This target presents a binder with two surfaces in one. Strands carry lysine and arginine side chains, with a tyrosine and a valine among them, while a neighboring loop offers leucine, valine, alanine and glycine. A good partner has to answer positive charge and also cover a greasy, fairly featureless loop, where there are few side chains to grip. The target is a DUF2147 domain-containing protein, and the binder is a minibinder of 68 residues. All structures and outcomes below were computed, not measured in a laboratory.

Target sequence: MGKIFIGALLLLGINTATFAADITGLWQTIDDKTGAPKAQVEIRKEANGTYAGKIIKVTPRPGYTPKEICDNCPAPYTNKPILGLDIATGLKQVDGLNYTGGKILDPNTGKVYGLKAKLSSTGKRLHMRGYLGVSALGRNQIWIRVE

Starting binder sequence: QKLADFIKNNNYDGAVLRVLRERNLLDDPELVSILKKYREGKISAEEARDQFEKFLKRLAKEIEKEAQ

Predicted complex (target, then binder):
Amino acid sequence: MGKIFIGALLLLGINTATFAADITGLWQTIDDKTGAPKAQVEIRKEANGTYAGKIIKVTPRPGYTPKEICDNCPAPYTNKPILGLDIATGLKQVDGLNYTGGKILDPNTGKVYGLKAKLSSTGKRLHMRGYLGVSALGRNQIWIRVE
Amino acid sequence: QKLADFIKNNNYDGAVLRVLRERNLLDDPELVSILKKYREGKISAEEARDQFEKFLKRLAKEIEKEAQ
């Protein structure tokens, strides 16, 4: 009396093959001087396939009141509210963990850098590099996944 | 020399120090002046980073011109 239910289990395995980690989600940035939480950035995938990140939270620190307006920023950021601002744009996924070709704005200084990012194998850390013309001349930060 | 410490403490990529060394810029008078003013408290850390990054941008342009 062999049984018929073996085939049903095989169908369930097909539906799980499509999940891959990427940089979408909510990320915590860290003040590199104090180690304190600085801002939260939500990364999304745009319809054109690139990734963008906007500030959704800015954390005040003792002795520091965060800017509300991008008053030293170049176009198109000039005088925009910093909450909701797309500070990272144009990142393209080039393999499972590596993203390149983007730009990132520092809203405190108004400086714009070229941007590369690498997702850790666990998906929990994002290694951001903002660079100056050539990729060897850059500055690194680690963002921590919130969700 | 305190340049290596400045680069590390401000999270610049390790390649920055290598590029500066390869071009004999570790004792460049402009870089030495930036670090001296910073150590003496005459400029803030943010001002030192700004001046350093202006130096690096000029260097990047020189590297690009040499490739042409």
């Amino acid at each position: 009396m062999g049984k018929i239910f073996i085939g049903a289990l095989l169908l369930l395995g097909i539906n799980t093959a499509t999940f891959a980690a990427d940089i979408t989600g909510l990320w915590q940035t860290i003040d590199d001087k104090t180690g304190a939480p600085k801002a939260q950035v939500e990364i999304r995938k745009e319809a054109n396939g690139t990734y963008a990140g906007k500030i959704i939270k800015v954390t005040p620190r003792p002795g520091y009141t965060p800017k509300e307006i991008c008053d030293n920023c170049p176009a198109p950021y000039t005088n925009k509210p910093i909450l909701g601002l797309d500070i990272a744009t144009g990142l393209k996924q080039v393999d499972g963990l590596n993203y390149t070709g983007g730009k990132i704005l520092d809203p405190n200084t108004g400086k714009v850098y070229g941007l590369k990012a690498k997702l850790s194998s666990t998906g929990k850390r994002l290694h951001m590099r903002g660079y100056l013309g050539v990729s060897a001349l850059g500055r690194n930060q680690i963002w921590i996944r919130v969700e | 020399q305190k340049l290596a410490d400045f680069i590390k403490n401000n999270n610049y990529d390790g390649a920055v120090l290598r590029v500066l060394r390869e071009r004999n810029l570790l004792d460049d008078p402009e870089l030495v002046s930036i670090l001296k003013k910073y150590r003496e408290g005459k400029i803030s850390a943010e001002e030192a980073r700004d001046q350093f990054e202006k130096f690096l941008k000029r260097l990047a342009k020189e590297i690009e011109k040499e490739a042409q």

On the target, the strand residues that matter most are Lys111, Val112, Tyr113, Arg129, Gly138 and Arg139; the loop residues include Lys33, Leu132, Gly133, Val134, Ala136 and Leu137. The starting binder is the first incumbent. The modelling does not settle on a reliable placement for it, so its contacts cannot be described.

The first mutant is Leu59→Lys, on the binder's helix 4. With no dependable pose, what Leu59 touches is unknown. The predicted effect is negative, and the incumbent stays. The mutant has no trustworthy pose either, so the contacts cannot say why.

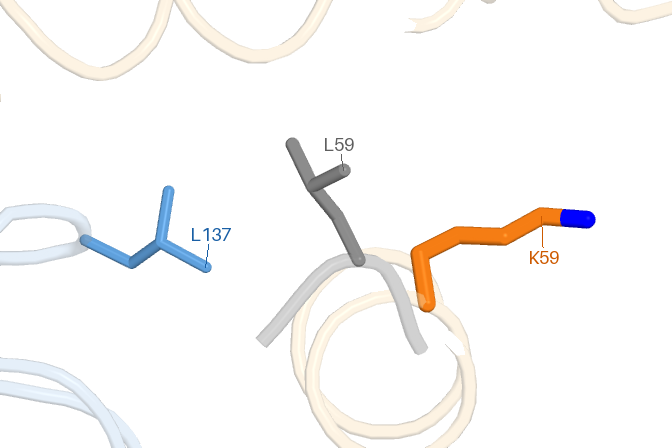
Leu59→Lys near target Leu137, with the old side chain in gray, the new one in orange and target residues in blue. In every panel, a dashed line is a polar contact in that particular model; some don't hold up in repeat predictions, and the text doesn't count them.

Next comes Val16→Thr, on helix 2, again with no reliable earlier contacts. This mutant outperforms the incumbent in silico and replaces it. A dependable pose now appears: Thr16 hydrogen-bonds to the backbone of target Ala136 through both its side chain and its own backbone, and it rests against Leu137. Threonine is about valine's size but adds a hydroxyl, which probably suits this exposed loop backbone.

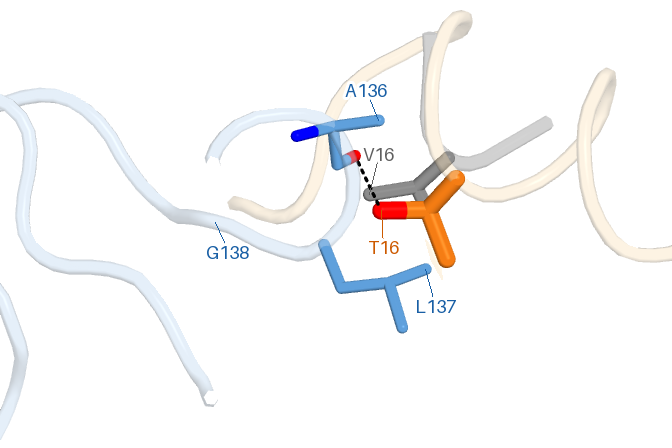
Val16→Thr beside target residues Ala136, Leu137 and Gly138.

The next mutant pairs Ala15→Asp + Ala60→Gly. Ala15, on helix 2, sits against target Ala136; Ala60, on helix 4, sits against Gly133. Together the substitutions have a positive predicted effect, and the pair is carried forward. Asp15 keeps the Ala136 contact and adds a salt bridge with Arg129, while Gly60 has only faint contact with the loop from Leu132 to Leu137. Opposite charges may account for some of the gain, but the two substitutions are not separated.

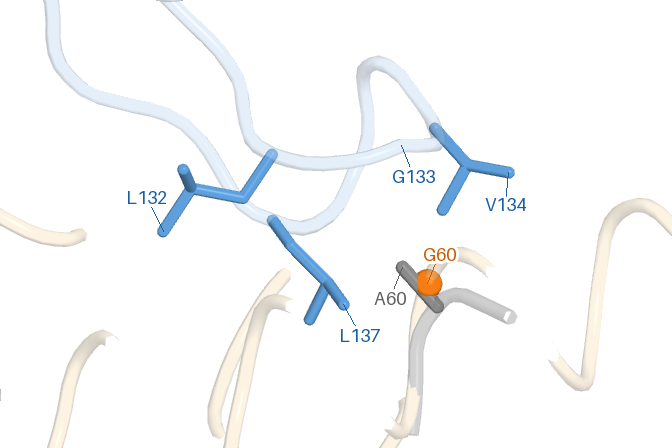
Ala60→Gly facing target residues Leu132, Gly133, Val134 and Leu137.

In Asn11→Gly, the changed residue lies in a binder loop. Asn11 hydrogen-bonds to target Asp32 and leans on Arg139. In silico, the mutant does better than the incumbent and takes its place. Gly11 merely grazes Gly138, Arg139 and Asn140, but binder Glu53 now forms a salt bridge with Arg139. That new charge pairing may outweigh the lost contacts, which include Thr16's backbone-to-backbone bond with Ala136.

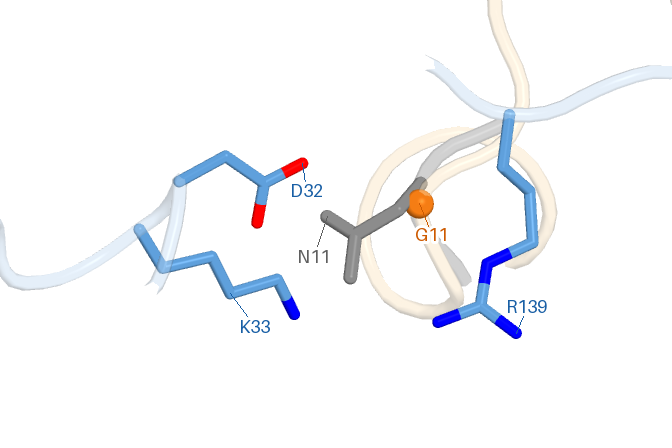
Asn11→Gly near target residues Asp32, Lys33 and Arg139.

Asp13→Glu + Glu53→Ile + Lys57→Arg changes three residues at once. Asp13, in the loop, holds a salt bridge with target Arg129. Glu53, on helix 4, pairs with Lys111 and Arg139, hydrogen-bonds to Tyr113 and lies against Tyr113 and Leu132. Lys57 only skims Leu132. The mutant falls far short of the incumbent, which is kept, and no reliable pose survives. Isoleucine has no polar group to replace Glu53's contacts, a likely contributor, though the blame cannot be divided.

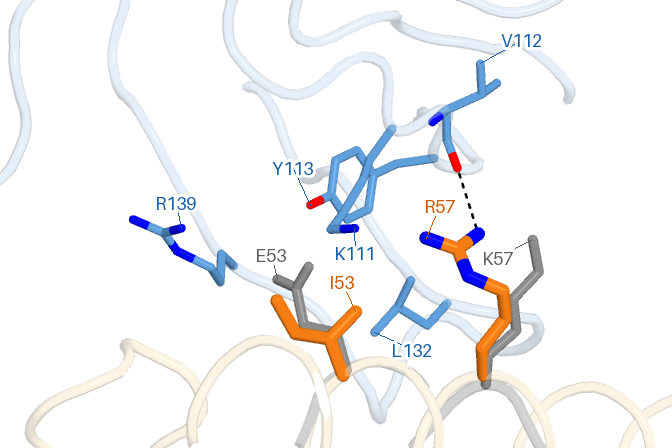
Glu53→Ile and Lys57→Arg near target residues Lys111, Val112, Tyr113, Leu132 and Arg139.

Tyr12→Arg + Glu53→Leu returns to Glu53, with the contacts just described, and adds Tyr12, a loop residue that covers target Leu132, Leu137, Gly138 and Arg139. The predicted effect is strongly negative, so the incumbent stands. Again the pose is lost. Arginine would bring positive charge toward Arg139, which plausibly hurts, but the Glu53 substitution could be responsible as well.

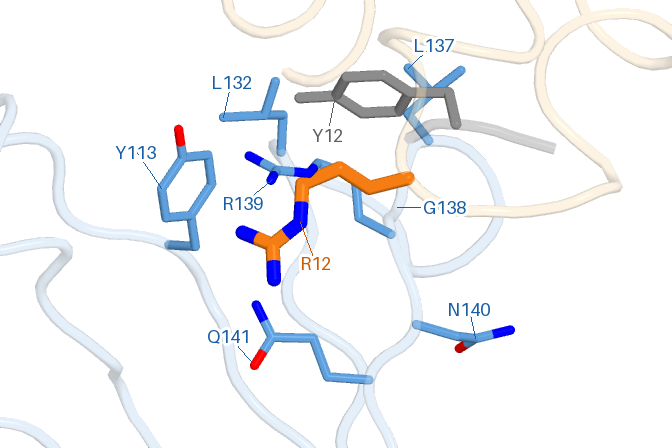
Tyr12→Arg, laid onto the earlier design's pose, near target residues Leu132, Leu137, Gly138 and Arg139.

The mutant Asn10→Gly + Gly60→Ala + Ala67→Gln touches three helical positions. Asn10 just reaches target Arg139, Gly60 has its faint loop contacts, and Ala67 has no lasting contact. This mutant underperforms in silico, and the incumbent remains. Yet Gly10 gains a backbone hydrogen bond to Arg139, Ala60 rests on Gly133, and Asp13, Thr16 and Leu56 each pick up a contact; only Glu64's contact with Gly133 disappears. The contacts do not explain the result.

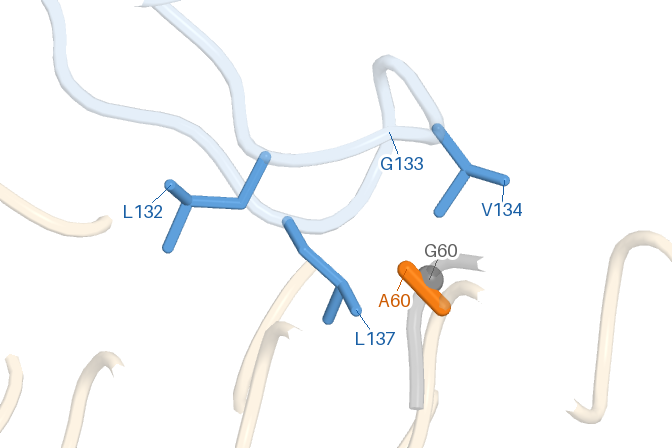
Gly60→Ala facing target residues Leu132, Gly133, Val134 and Leu137.

Asp13→Lys tests the loop position alone, where Asp13 holds its salt bridge with target Arg129. The mutant is far worse than the incumbent by prediction and is set aside. Lys13 loses the salt bridge and makes only slight contact with Gly138. A positive side chain facing a positive arginine is the probable problem.

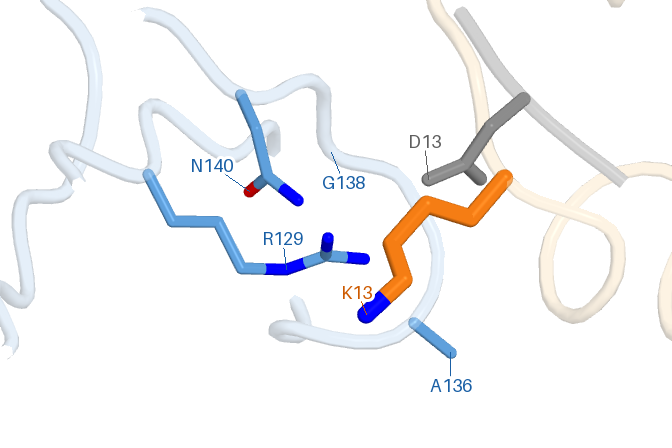
Asp13→Lys near target residues Arg129, Ala136, Gly138 and Asn140.

Asp50→Gly + Glu53→Leu alters two acidic residues on helix 4. Asp50 has a salt bridge with target Lys111; Glu53 pairs with Lys111 and Arg139 and also engages Tyr113 and Leu132. In silico this mutant underperforms by a wide margin, leaving the incumbent in place. No dependable pose remains. Removing two negative charges opposite basic residues is a reasonable suspect, though neither substitution is tested by itself.

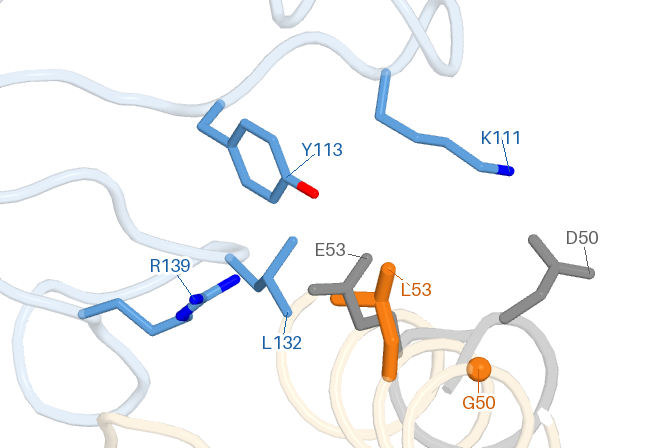
Glu53→Leu and Asp50→Gly near target residues Lys111, Tyr113, Leu132 and Arg139.

With Asp13→Glu + Asp50→Glu, both positions stay acidic. The aspartates hold salt bridges with target Arg129 and Lys111 respectively. Even so, the predicted effect is heavily negative, and the incumbent is retained. The pose becomes unreliable. Since charge is preserved, glutamate's extra length may be what fits poorly, at one position or both.

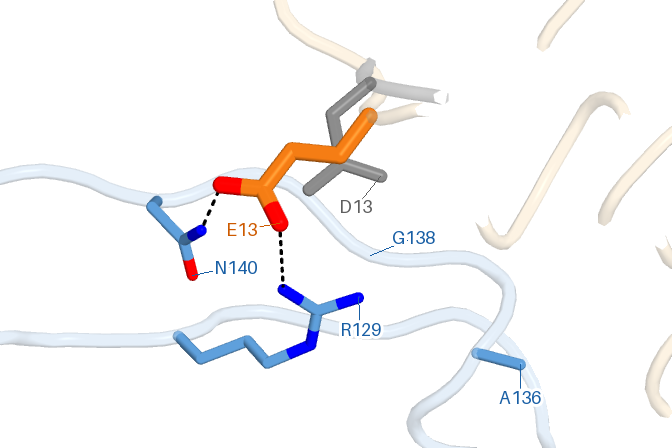
Asp13→Glu near target residues Arg129, Ala136, Gly138 and Asn140.

Glu53→Tyr changes only the helix 4 residue that pairs with target Lys111 and Arg139 and meets Tyr113 and Leu132. The mutant outperforms the incumbent in silico and succeeds it. Tyr53 gives up the salt bridges, lies against Lys111, Tyr113 and Leu132, and hydrogen-bonds through its side chain to the backbone of Val112. Elsewhere, Tyr12 loses Leu137, and binder Arg49 no longer crowds the like-charged Arg139. An aromatic ring with a hydroxyl can serve both the greasy and the polar parts of this patch, which may be why it does well.

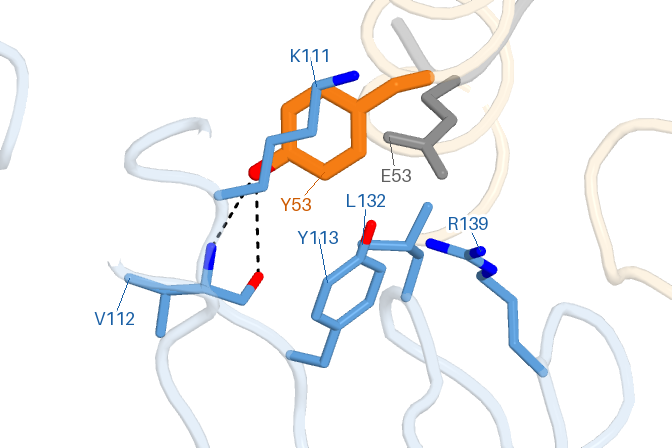
Glu53→Tyr near target residues Lys111, Val112, Tyr113, Leu132 and Arg139.

Tyr12→Asn isolates the loop tyrosine, which now covers target Leu132, Gly138 and Arg139. The mutant is predicted to be much worse, and the incumbent holds. No trustworthy pose is left. Asparagine is smaller and has no ring, so it probably cannot cover the same surface.

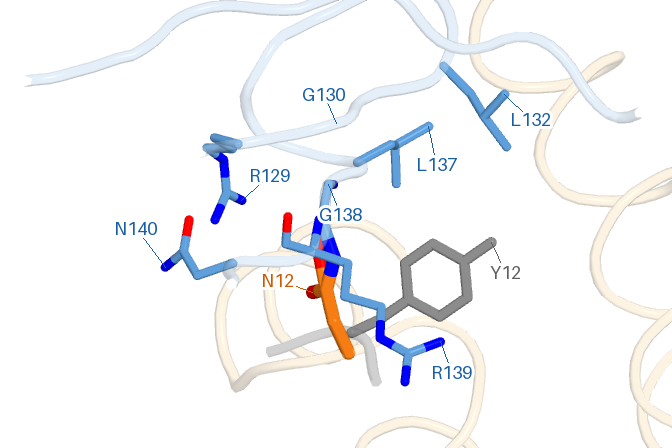
Tyr12→Asn near target residues Leu132, Leu137, Gly138 and Arg139.

Tyr12→Leu puts a greasy but non-aromatic side chain in the same place, against the same three target residues. Once more the mutant trails the incumbent badly in silico and is not kept. Leu12 still meets Leu132 and Gly138 but loses Arg139. Asp13 gains a backbone-to-backbone hydrogen bond with Gly138, while Thr16 loses its side-chain bond to the Ala136 backbone. The missing aromatic ring beside Arg139 is a plausible cause.

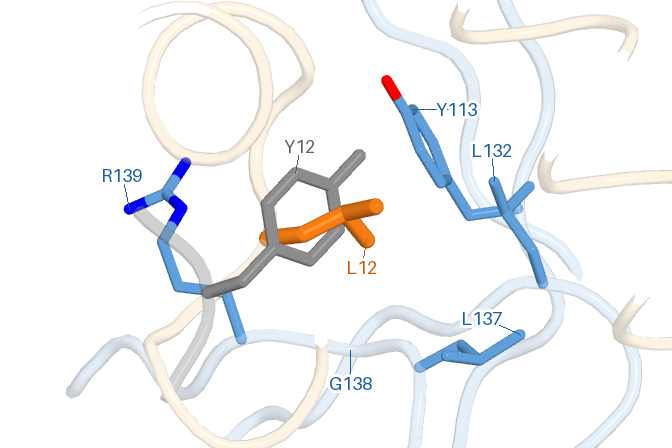
Tyr12→Leu near target residues Tyr113, Leu132, Leu137, Gly138 and Arg139.

In Asn10→Asp, the residue on helix 1 uses its backbone to hydrogen-bond to target Arg139. The predicted effect is positive, and this mutant becomes the incumbent. Asp10 keeps exactly that backbone bond, and no salt bridge appears. A negative charge near Arg139 may still help, but the listed contacts do not show it directly.

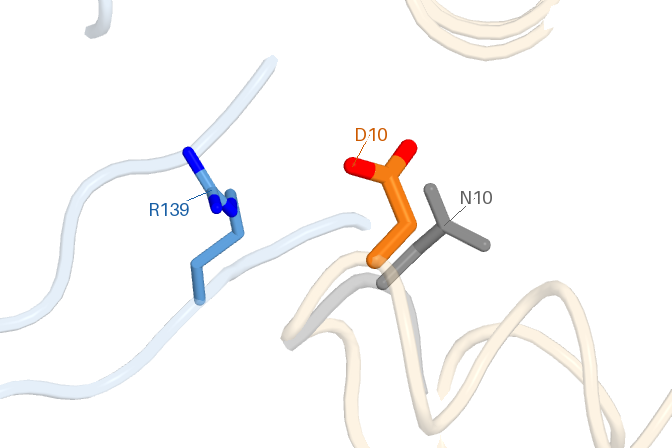
Asn10→Asp beside target Arg139.

Glu46→Arg lies on helix 4, where Glu46 has no lasting contact with the target. The predicted effect is neutral, and the incumbent is kept. Arg46 grazes target Asn108 and little more, consistent with a position at the margin of the interface.

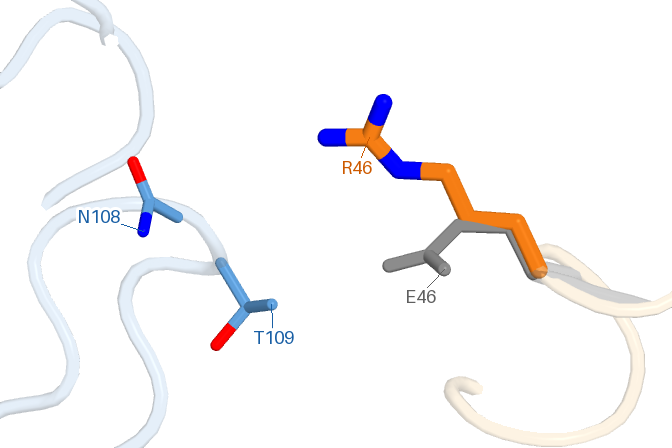
Glu46→Arg near target residues Asn108 and Thr109.

Arg49→Ile removes a helix 4 arginine that sits uncomfortably close to the like-charged target Lys33. In silico, the mutant is far inferior to the incumbent, which stays. Ile49 has no steady contact, while Asp13 gains a backbone-to-backbone bond with Gly138 and Asp50 settles against Lys111. Relief of charge repulsion would suggest the opposite result, so the contacts leave this one unexplained.

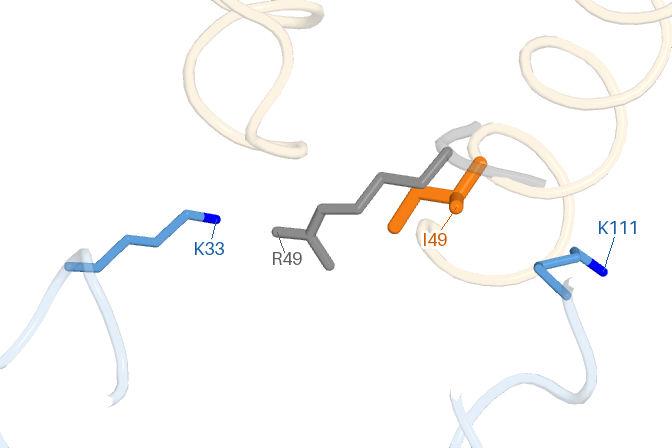
Arg49→Ile near target residues Lys33 and Lys111.

Arg49→Gln + Asp50→Trp + Ile63→Leu changes three helix 4 residues. Arg49 is still near target Lys33, Asp50 now makes only light contact with Lys111, and Ile63 lies against Val134. The mutant outperforms the incumbent in silico and is carried forward. Gln49 lightly meets Lys111, Trp50 covers Lys111, and Leu63 keeps Val134. Asp13 gains the backbone bond with Gly138, though Thr16 loses both hydrogen bonds to Ala136. Trp50's broad aromatic surface over Lys111 may help, but the three substitutions are not separated.

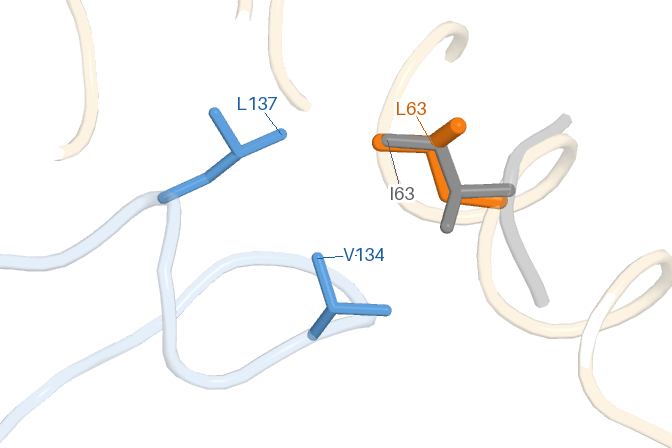
Ile63→Leu near target residues Val134 and Leu137.

That triple mutant is the best design overall, and it is predicted to be far better than the starting binder, with a confidently modelled interface.

Final binder sequence: QKLADFIKNDGYDGDTLRVLRERNLLDDPELVSILKKYREGKISAEEAQWQFYKFLKRLGKELEKEAQ

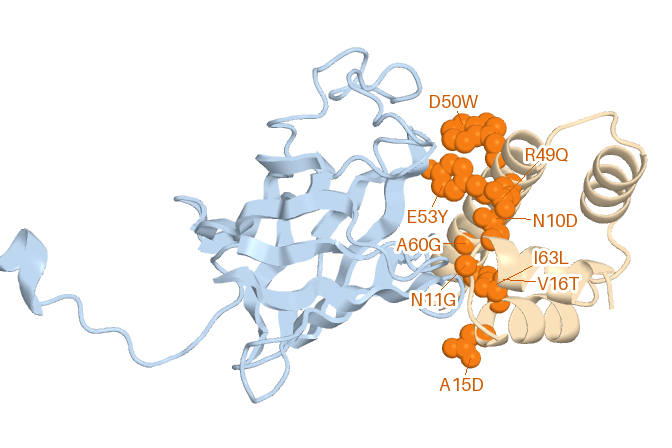
The whole final complex, with the target in pale blue, the binder in pale orange and the side chains that differ from the start as orange spheres.

What does this target want from a binder? Around its basic residues, the predictions favor aspartate and aromatic side chains, each in its own place. Position 13 favors Asp, which pairs with Arg129: Lys alone is far worse, and Glu appears only in losing combinations. Position 10 favors Asp over Asn near Arg139. Position 12 favors Tyr, against Gly138 and Arg139; Asn and Leu each fail badly alone, and Arg fails in combination.

On helix 4, position 53 favors Tyr, which reaches Lys111, Val112, Tyr113 and Leu132. It beats Glu directly, whereas Ile and Leu were tried only alongside other changes. Trp50 over Lys111 looks promising but arrived in a group of three.

Against the loop, the predictions favor modest greasy side chains: Val19, Leu56, Leu59 and Leu63 meet Leu132, Val134 and Leu137. Lys at position 59 is predicted to be worse. Thr16 improves on Val, although in the final model it keeps only its contact with Leu137. Gly11 is favored over Asn, and Gly60 belongs to a winning pair but was never tested alone.

The things to avoid are positive charge at position 13, loss of the aromatic ring at position 12, and the assumption that any acid will do where Asp sits. Position 49 calls for caution: Ile is strongly disfavored and Gln came with a gain, for reasons the contacts do not reveal.